The target is bacteriohemerythrin from an uncultured Anaeromusa species.

Target sequence: MMKMAFMEWCDKYMLGLKEVDEQHEQLFDIVNQLHQAVVEGADQSVVGAILDDLIDYTVDHFATEERLFLAQEYPQYEEHKKEHDLLTQQALEIQEKFRAKEITVTFELLDFLSDWLKNHTTDSDLKYAQFSAISKS

Starting nanobody, numbered sequentially along the chain rather than by an antibody scheme: QVQLQESGGGLVQAGGSLRLSCAASGSTFIILDEGWYRQAPGKLRELVAAISSRGRIYYADSVKGRFTISRDNAKNTVYLQMNSLKAEDTAVYYCNAFAEVNGERGLYWGQGTQVTVSS

Predicted complex (target, then binder):
Amino acid sequence: MMKMAFMEWCDKYMLGLKEVDEQHEQLFDIVNQLHQAVVEGADQSVVGAILDDLIDYTVDHFATEERLFLAQEYPQYEEHKKEHDLLTQQALEIQEKFRAKEITVTFELLDFLSDWLKNHTTDSDLKYAQFSAISKS
Amino acid sequence: QVQLQESGGGLVQAGGSLRLSCAASGSTFIILDEGWYRQAPGKLRELVAAISSRGRIYYADSVKGRFTISRDNAKNTVYLQMNSLKAEDTAVYYCNAFAEVNGERGLYWGQGTQVTVSS
């Protein structure tokens, strides 16, 4: 039987911004790795390593977007950056609690991470993509 | 603040190579992302290549396979190796750093170096 990915990458997430699209697809992949590790009952050190990788990649990805925003003088930079900062804070709190063994990675947490990534991509990043397309034309 | 110094530009024949360097200096900064942009006369500045502090690399389609970005962390220097140069690569090339200084993120630019590719 073919396995169905927890997060299916598809054309609706494509923004037309090659660097950003590549990073979003990678973020989907890391979330899928985390989901698979939980489903398979992997050791908590393995789950923790994937969670760390997800957070590291997310921080790096937000830096990429913010660089692009400033380079194009994106008018909603400050509003978008606040969204990045809030998501980063939430992710770091999850990481801290996981390392302190106060939480585990549950399916509810996986749903939060999935919804978080989908909503950010299809709302805030889409607004930037629309601005960027107009500025180039 | 962060100061960027480019070097390595010049005149080269089509098919030739150049290596650009960008040395970063200054007090107390954290580099998040570095890259090279270029601007030809009458055109918008465009991203050519970028490298994150974690080593993730991006290239514009127009330069893939011909240009290579790399970083020497010990020297705080980013390089752009440009091979198989074409007339279309003629531009002013700007080094750029996205950095955090005293908790604030900002863009820092070099003054630019001219690359001219003759046919």

All structures and binding outcomes described here come from computation, not from measurement.

## Step 1: S52T + L107F

S52T + L107F is predicted to destabilize the complex severely relative to the starting design, which is the first reference. In the nanobody, S52 of CDR2 hydrogen-bonds to target D60, and L107 of CDR3 rests against target R67, L70 and A71. Both replacements add bulk and may crowd these sites, but the variant cannot be placed reliably on the target, so neither can be singled out.

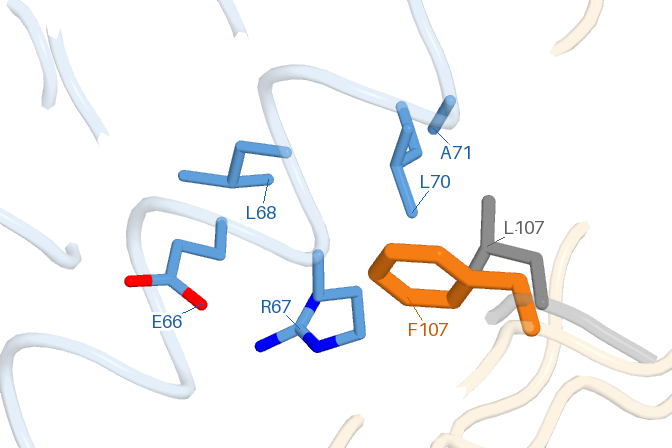
L107F overlaid on the reference pose near target E66, R67, L68, L70 and A71, with the old side chain gray, the new one orange and target residues blue. Only one of the repeated predictions is pictured each time, with dashes for its possible hydrogen bonds; the discussion ignores those that don't recur across predictions.

## Step 2: L107D

With L107D alone, the modelled interaction gets much weaker, and no dependable binding mode emerges. Leucine offers a nonpolar surface to target L70 and A71. Aspartate might seem a partner for target R67, but it is shorter and costly to strip of water, which probably makes it a poor fit for this greasy patch.

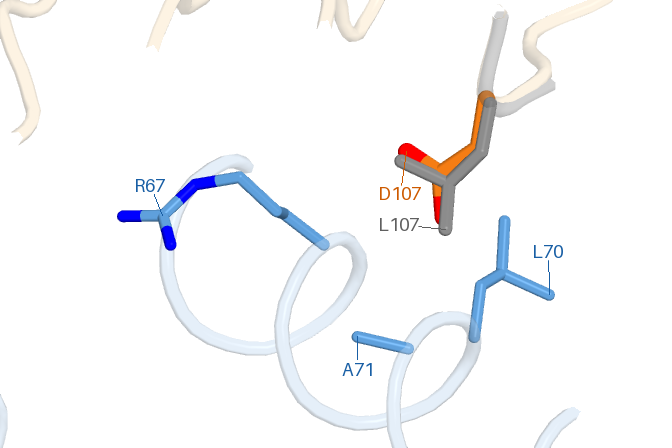
L107D overlaid on the reference pose, with target R67, L70 and A71.

## Step 3: Y58Q + R105Y

Y58Q + R105Y is also predicted to destabilize the complex greatly. The mutations remove the CDR2 ring that lies against target K18 and E19 and the CDR3 charge that forms a salt bridge with target E66. Either loss could matter, and the variant's position is too uncertain to show any replacement contacts.

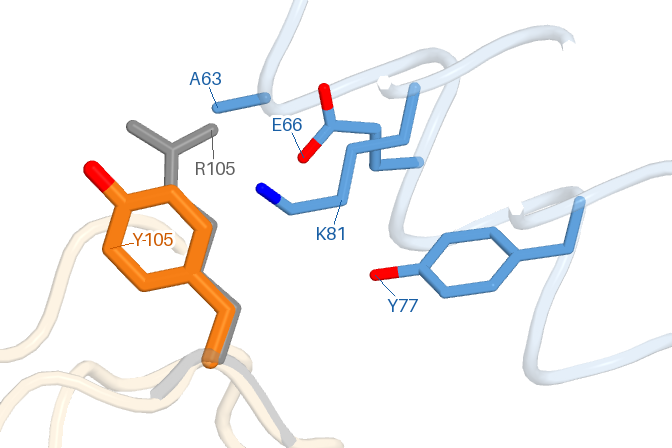
R105Y superimposed on the reference pose, with target A63, E66, Y77 and K81.

## Step 4: S52F + L107V

Under S52F + L107V, the modelled interaction weakens sharply, leaving no trustworthy pose. Phenylalanine cannot make the serine's hydrogen bond to target D60 and needs far more room. Valine stays nonpolar but may be too short to span target R67, L70 and A71.

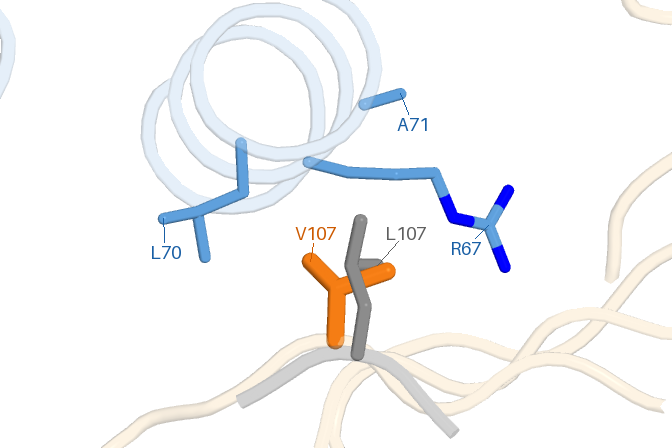
L107V beside target R67, L70 and A71.

## Step 5: F98L + E100T

F98L + E100T, both in CDR3, is predicted to stabilize the complex. Binder F98 touches target A63, E66, R67 and L70, whereas leucine keeps only A63 and E66. Other binder residues gain contact: D33 with target A63, N96 with R67, and R105 with E66. Position 100 has no steady contact before or after.

The smaller leucine may let its neighbours settle closer, and removing a glutamate may help near an acidic surface, but the two contributions cannot be separated. This variant becomes the reference.

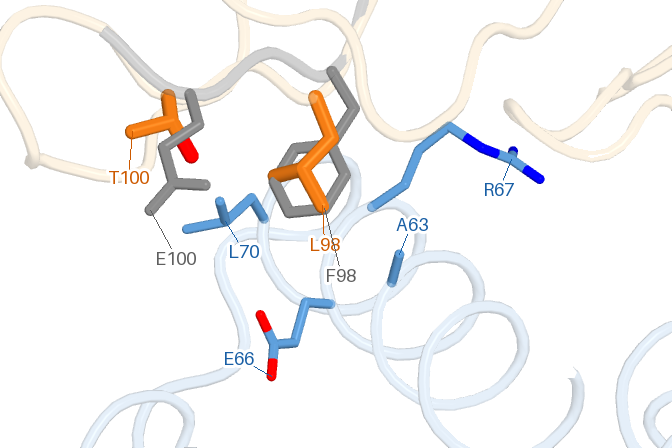
F98L + E100T, with target A63, E66, R67 and L70.

## Step 6: D33E + Y58F

D33E + Y58F leaves the modelled interaction essentially unchanged. In CDR1, glutamate retains the aspartate's salt bridge to target R67 and hydrogen bond to T64, but trades contact with A63 for T64 and lies near the like charge of E19. Binder N96 and L107 lose touch with R67. Binder F58 covers target K18, E19 and E22 just as tyrosine does. The main interactions survive, consistent with the neutral result, and neither mutation is kept.

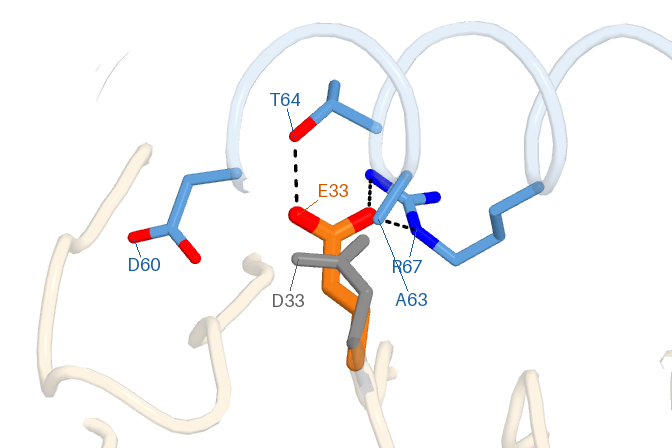
D33E among target D60, A63, T64 and R67.

## Step 7: G35D + Y58S

A large destabilization is predicted for G35D + Y58S, and the binding geometry becomes uncertain. Binder G35 in CDR1 only grazes target R67, and there may be no room here for a charged side chain. Serine at 58 is too small to replace the ring's contact with target K18, E19 and E22. Either could account for the result.

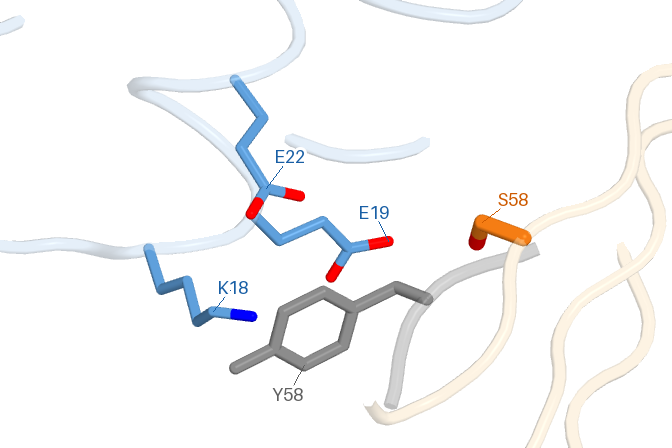
Y58S near target K18, E19 and E22.

## Step 8: R54G + G106N

The modelled interaction gets far weaker with R54G + G106N, which yields no reliable placement. Binder R54 in CDR2 lies along target D56 and D60, an acidic surface well suited to arginine, and glycine removes both its charge and its reach. Binder G106 in CDR3 just brushes target L70, so asparagine might instead disturb the loop or crowd the target.

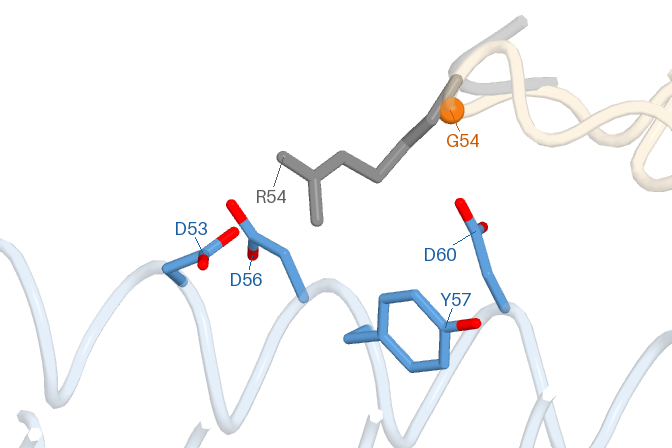
R54G overlaid on the reference pose, with target D53, D56, Y57 and D60.

## Step 9: R105Y

On its own, R105Y is predicted to destabilize the complex. The arginine contacts target E66 and K81 and forms a salt bridge with E66, while tyrosine retains only the K81 contact. Binder D33 also loses target A63, and binder N96 loses R67. The charge pair therefore seems to help seat the surrounding interface as well.

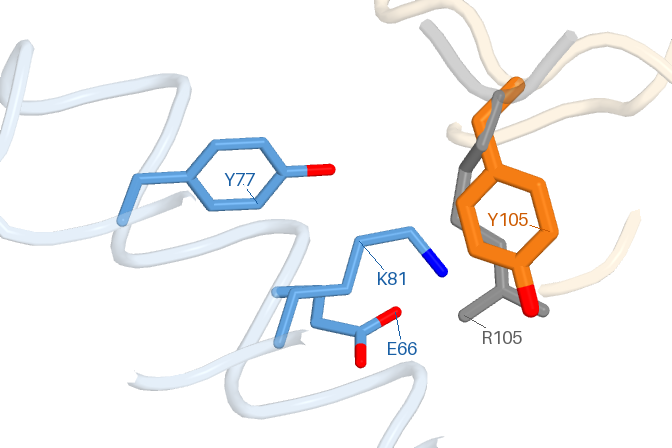
R105Y beside target E66, Y77 and K81.

## Step 10: D33Q + G35D

D33Q + G35D makes the modelled interaction much weaker. Glutamine can hydrogen-bond but cannot preserve the salt bridge from binder D33 to target R67, and an acid at position 35 evidently does not make up for it. With no credible pose, and G35D shared with step 7, the loss cannot be assigned to D33Q alone.

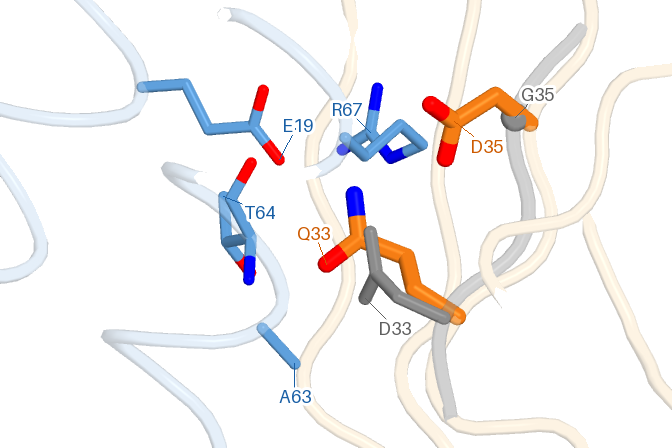
D33Q + G35D superimposed on the reference pose, with target E19, A63, T64 and R67.

## Step 11: S53D

S53D is predicted to destabilize the complex. The CDR2 serine makes only glancing contact with target D60, and the aspartate has no steady partner at all. Binder L98 also loses contact with target E66. Repulsion between the new carboxylate and target D60 is a likely cause.

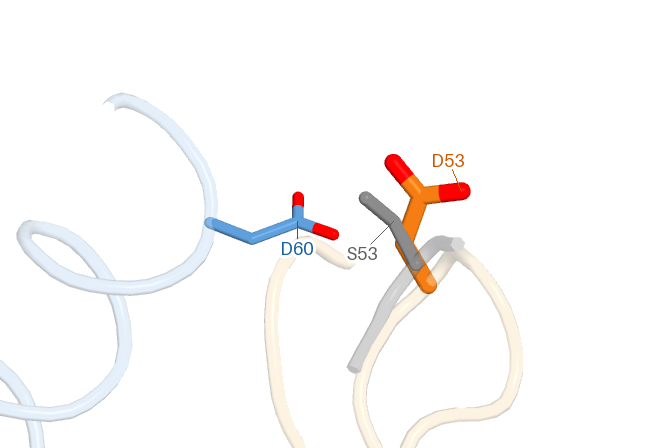
Binder mutation S53D near target D60.

## Step 12: E34L + R105H

For E34L + R105H, the modelled interaction is far weaker and the pose is unresolved. Histidine is shorter than arginine and mostly uncharged at neutral pH, so it is unlikely to sustain the salt bridge to target E66. Binder E34 in CDR1 scarcely meets target R67, but replacing it with leucine removes a negative charge near that arginine and may contribute.

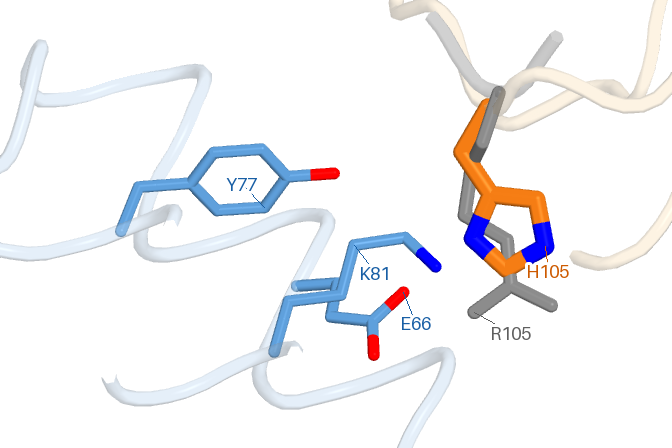
R105H beside target E66, Y77 and K81.

## Step 13: L32I + D33F

L32I + D33F is predicted to destabilize the complex markedly. Binder L32 has only marginal contact with target A63, whereas D33 bonds to both T64 and R67. Phenylalanine can reproduce neither bond, making it the more plausible cause, though the variant has no settled pose and isoleucine could also alter CDR1.

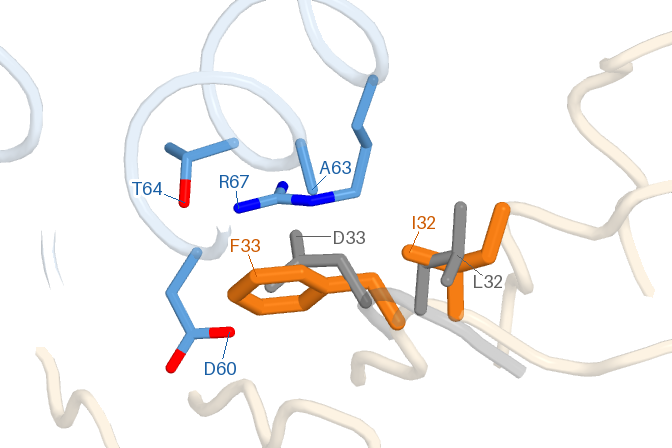
L32I + D33F, with target D60, A63, T64 and R67.

## Step 14: Y58R + L107I

With Y58R + L107I, the modelled interaction again gets much weaker. Arginine could in principle pair with target E19 or E22, but it gives up the ring and brings positive charge toward K18. Isoleucine branches closer to the backbone than leucine and may fit target R67, L70 and A71 less well. No dependable structure is available to distinguish these explanations.

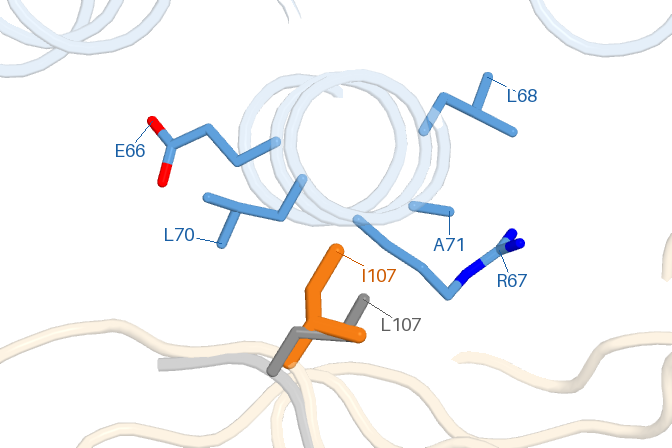
L107I overlaid on the reference pose, with target E66, R67, L68, L70 and A71.

## Step 15: R56T

R56T is predicted to stabilize the complex greatly. The CDR2 arginine lies against target Y57 and D60 and forms a salt bridge with D60. Threonine only skims target Q23, Y57 and D60, while binder D33 gains contact with target T64.

These contacts do not readily explain so large a gain. Perhaps the long arginine costs more in crowding and desolvation than its salt bridge repays. The variant becomes the reference.

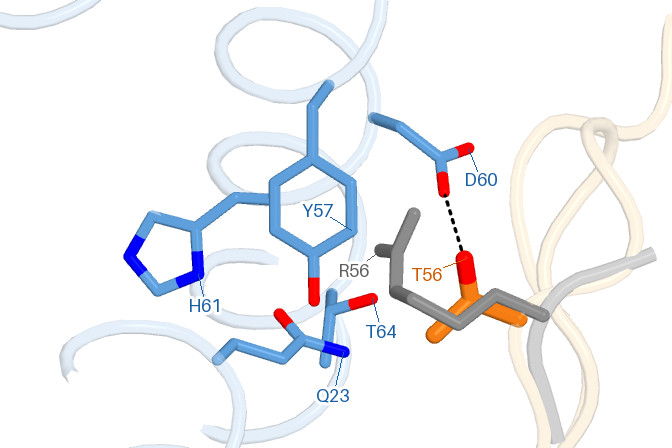
R56T among target Q23, Y57, D60, H61 and T64.

## Step 16: S53A + Y58F

The modelled interaction gets stronger with S53A + Y58F. Binder S53, which by now hydrogen-bonds to target D60, gives way to an alanine that does so through its backbone, and binder R54 adds another backbone bond to D60. Binder F58 keeps the contacts with target K18, E19 and E22.

A closer fit of the CDR2 backbone around D60 may explain the gain, although neither mutation is tested alone. Both are kept.

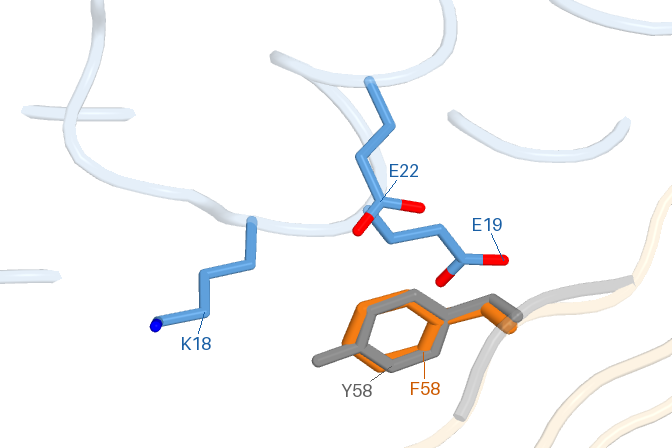
Y58F against target K18, E19 and E22.

## The final design

The best design carries S53A + R56T + Y58F + F98L + E100T. Its modelled interaction is much stronger than that of the starting nanobody, and its interface is predicted with confidence.

Final sequence: QVQLQESGGGLVQAGGSLRLSCAASGSTFIILDEGWYRQAPGKLRELVAAISARGTIFYADSVKGRFTISRDNAKNTVYLQMNSLKAEDTAVYYCNALATVNGERGLYWGQGTQVTVSS

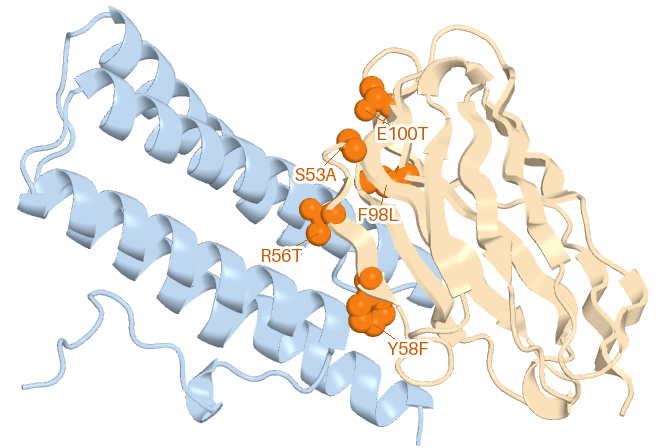
The final complex, with the target pale blue, the binder pale orange and side chains that differ from the start as orange spheres.

## What the predictions favor

On this helical surface, the predictions favor well-placed charge pairs. Target R67 takes an acid at binder position 33, which also hydrogen-bonds to T64, along with a hydrogen bond from framework Y37. Binder R105 pairs with target E66, binder R54 with target D53 and D56, and framework D61 with target K18.

Around target D60, they favor small, neutral binder side chains and hydrogen bonds: serine at 52, alanine at 53 and threonine at 56, with backbone bonds from 53 and 54. Nonpolar contact comes from an aromatic ring at binder 58 against target K18, E19 and E22, leucine at 98 against A63 and E66, and leucine at 107 against R67, L70 and A71.

Single mutations argue against aspartate at binder 53 or 107, tyrosine at 105, and arginine at 56 despite its salt bridge. Paired mutations suggest, less firmly, avoiding a neutral residue at 33, aspartate at 35, added bulk at 52, loss of R54 or the ring at 58, and even conservative replacements of L107.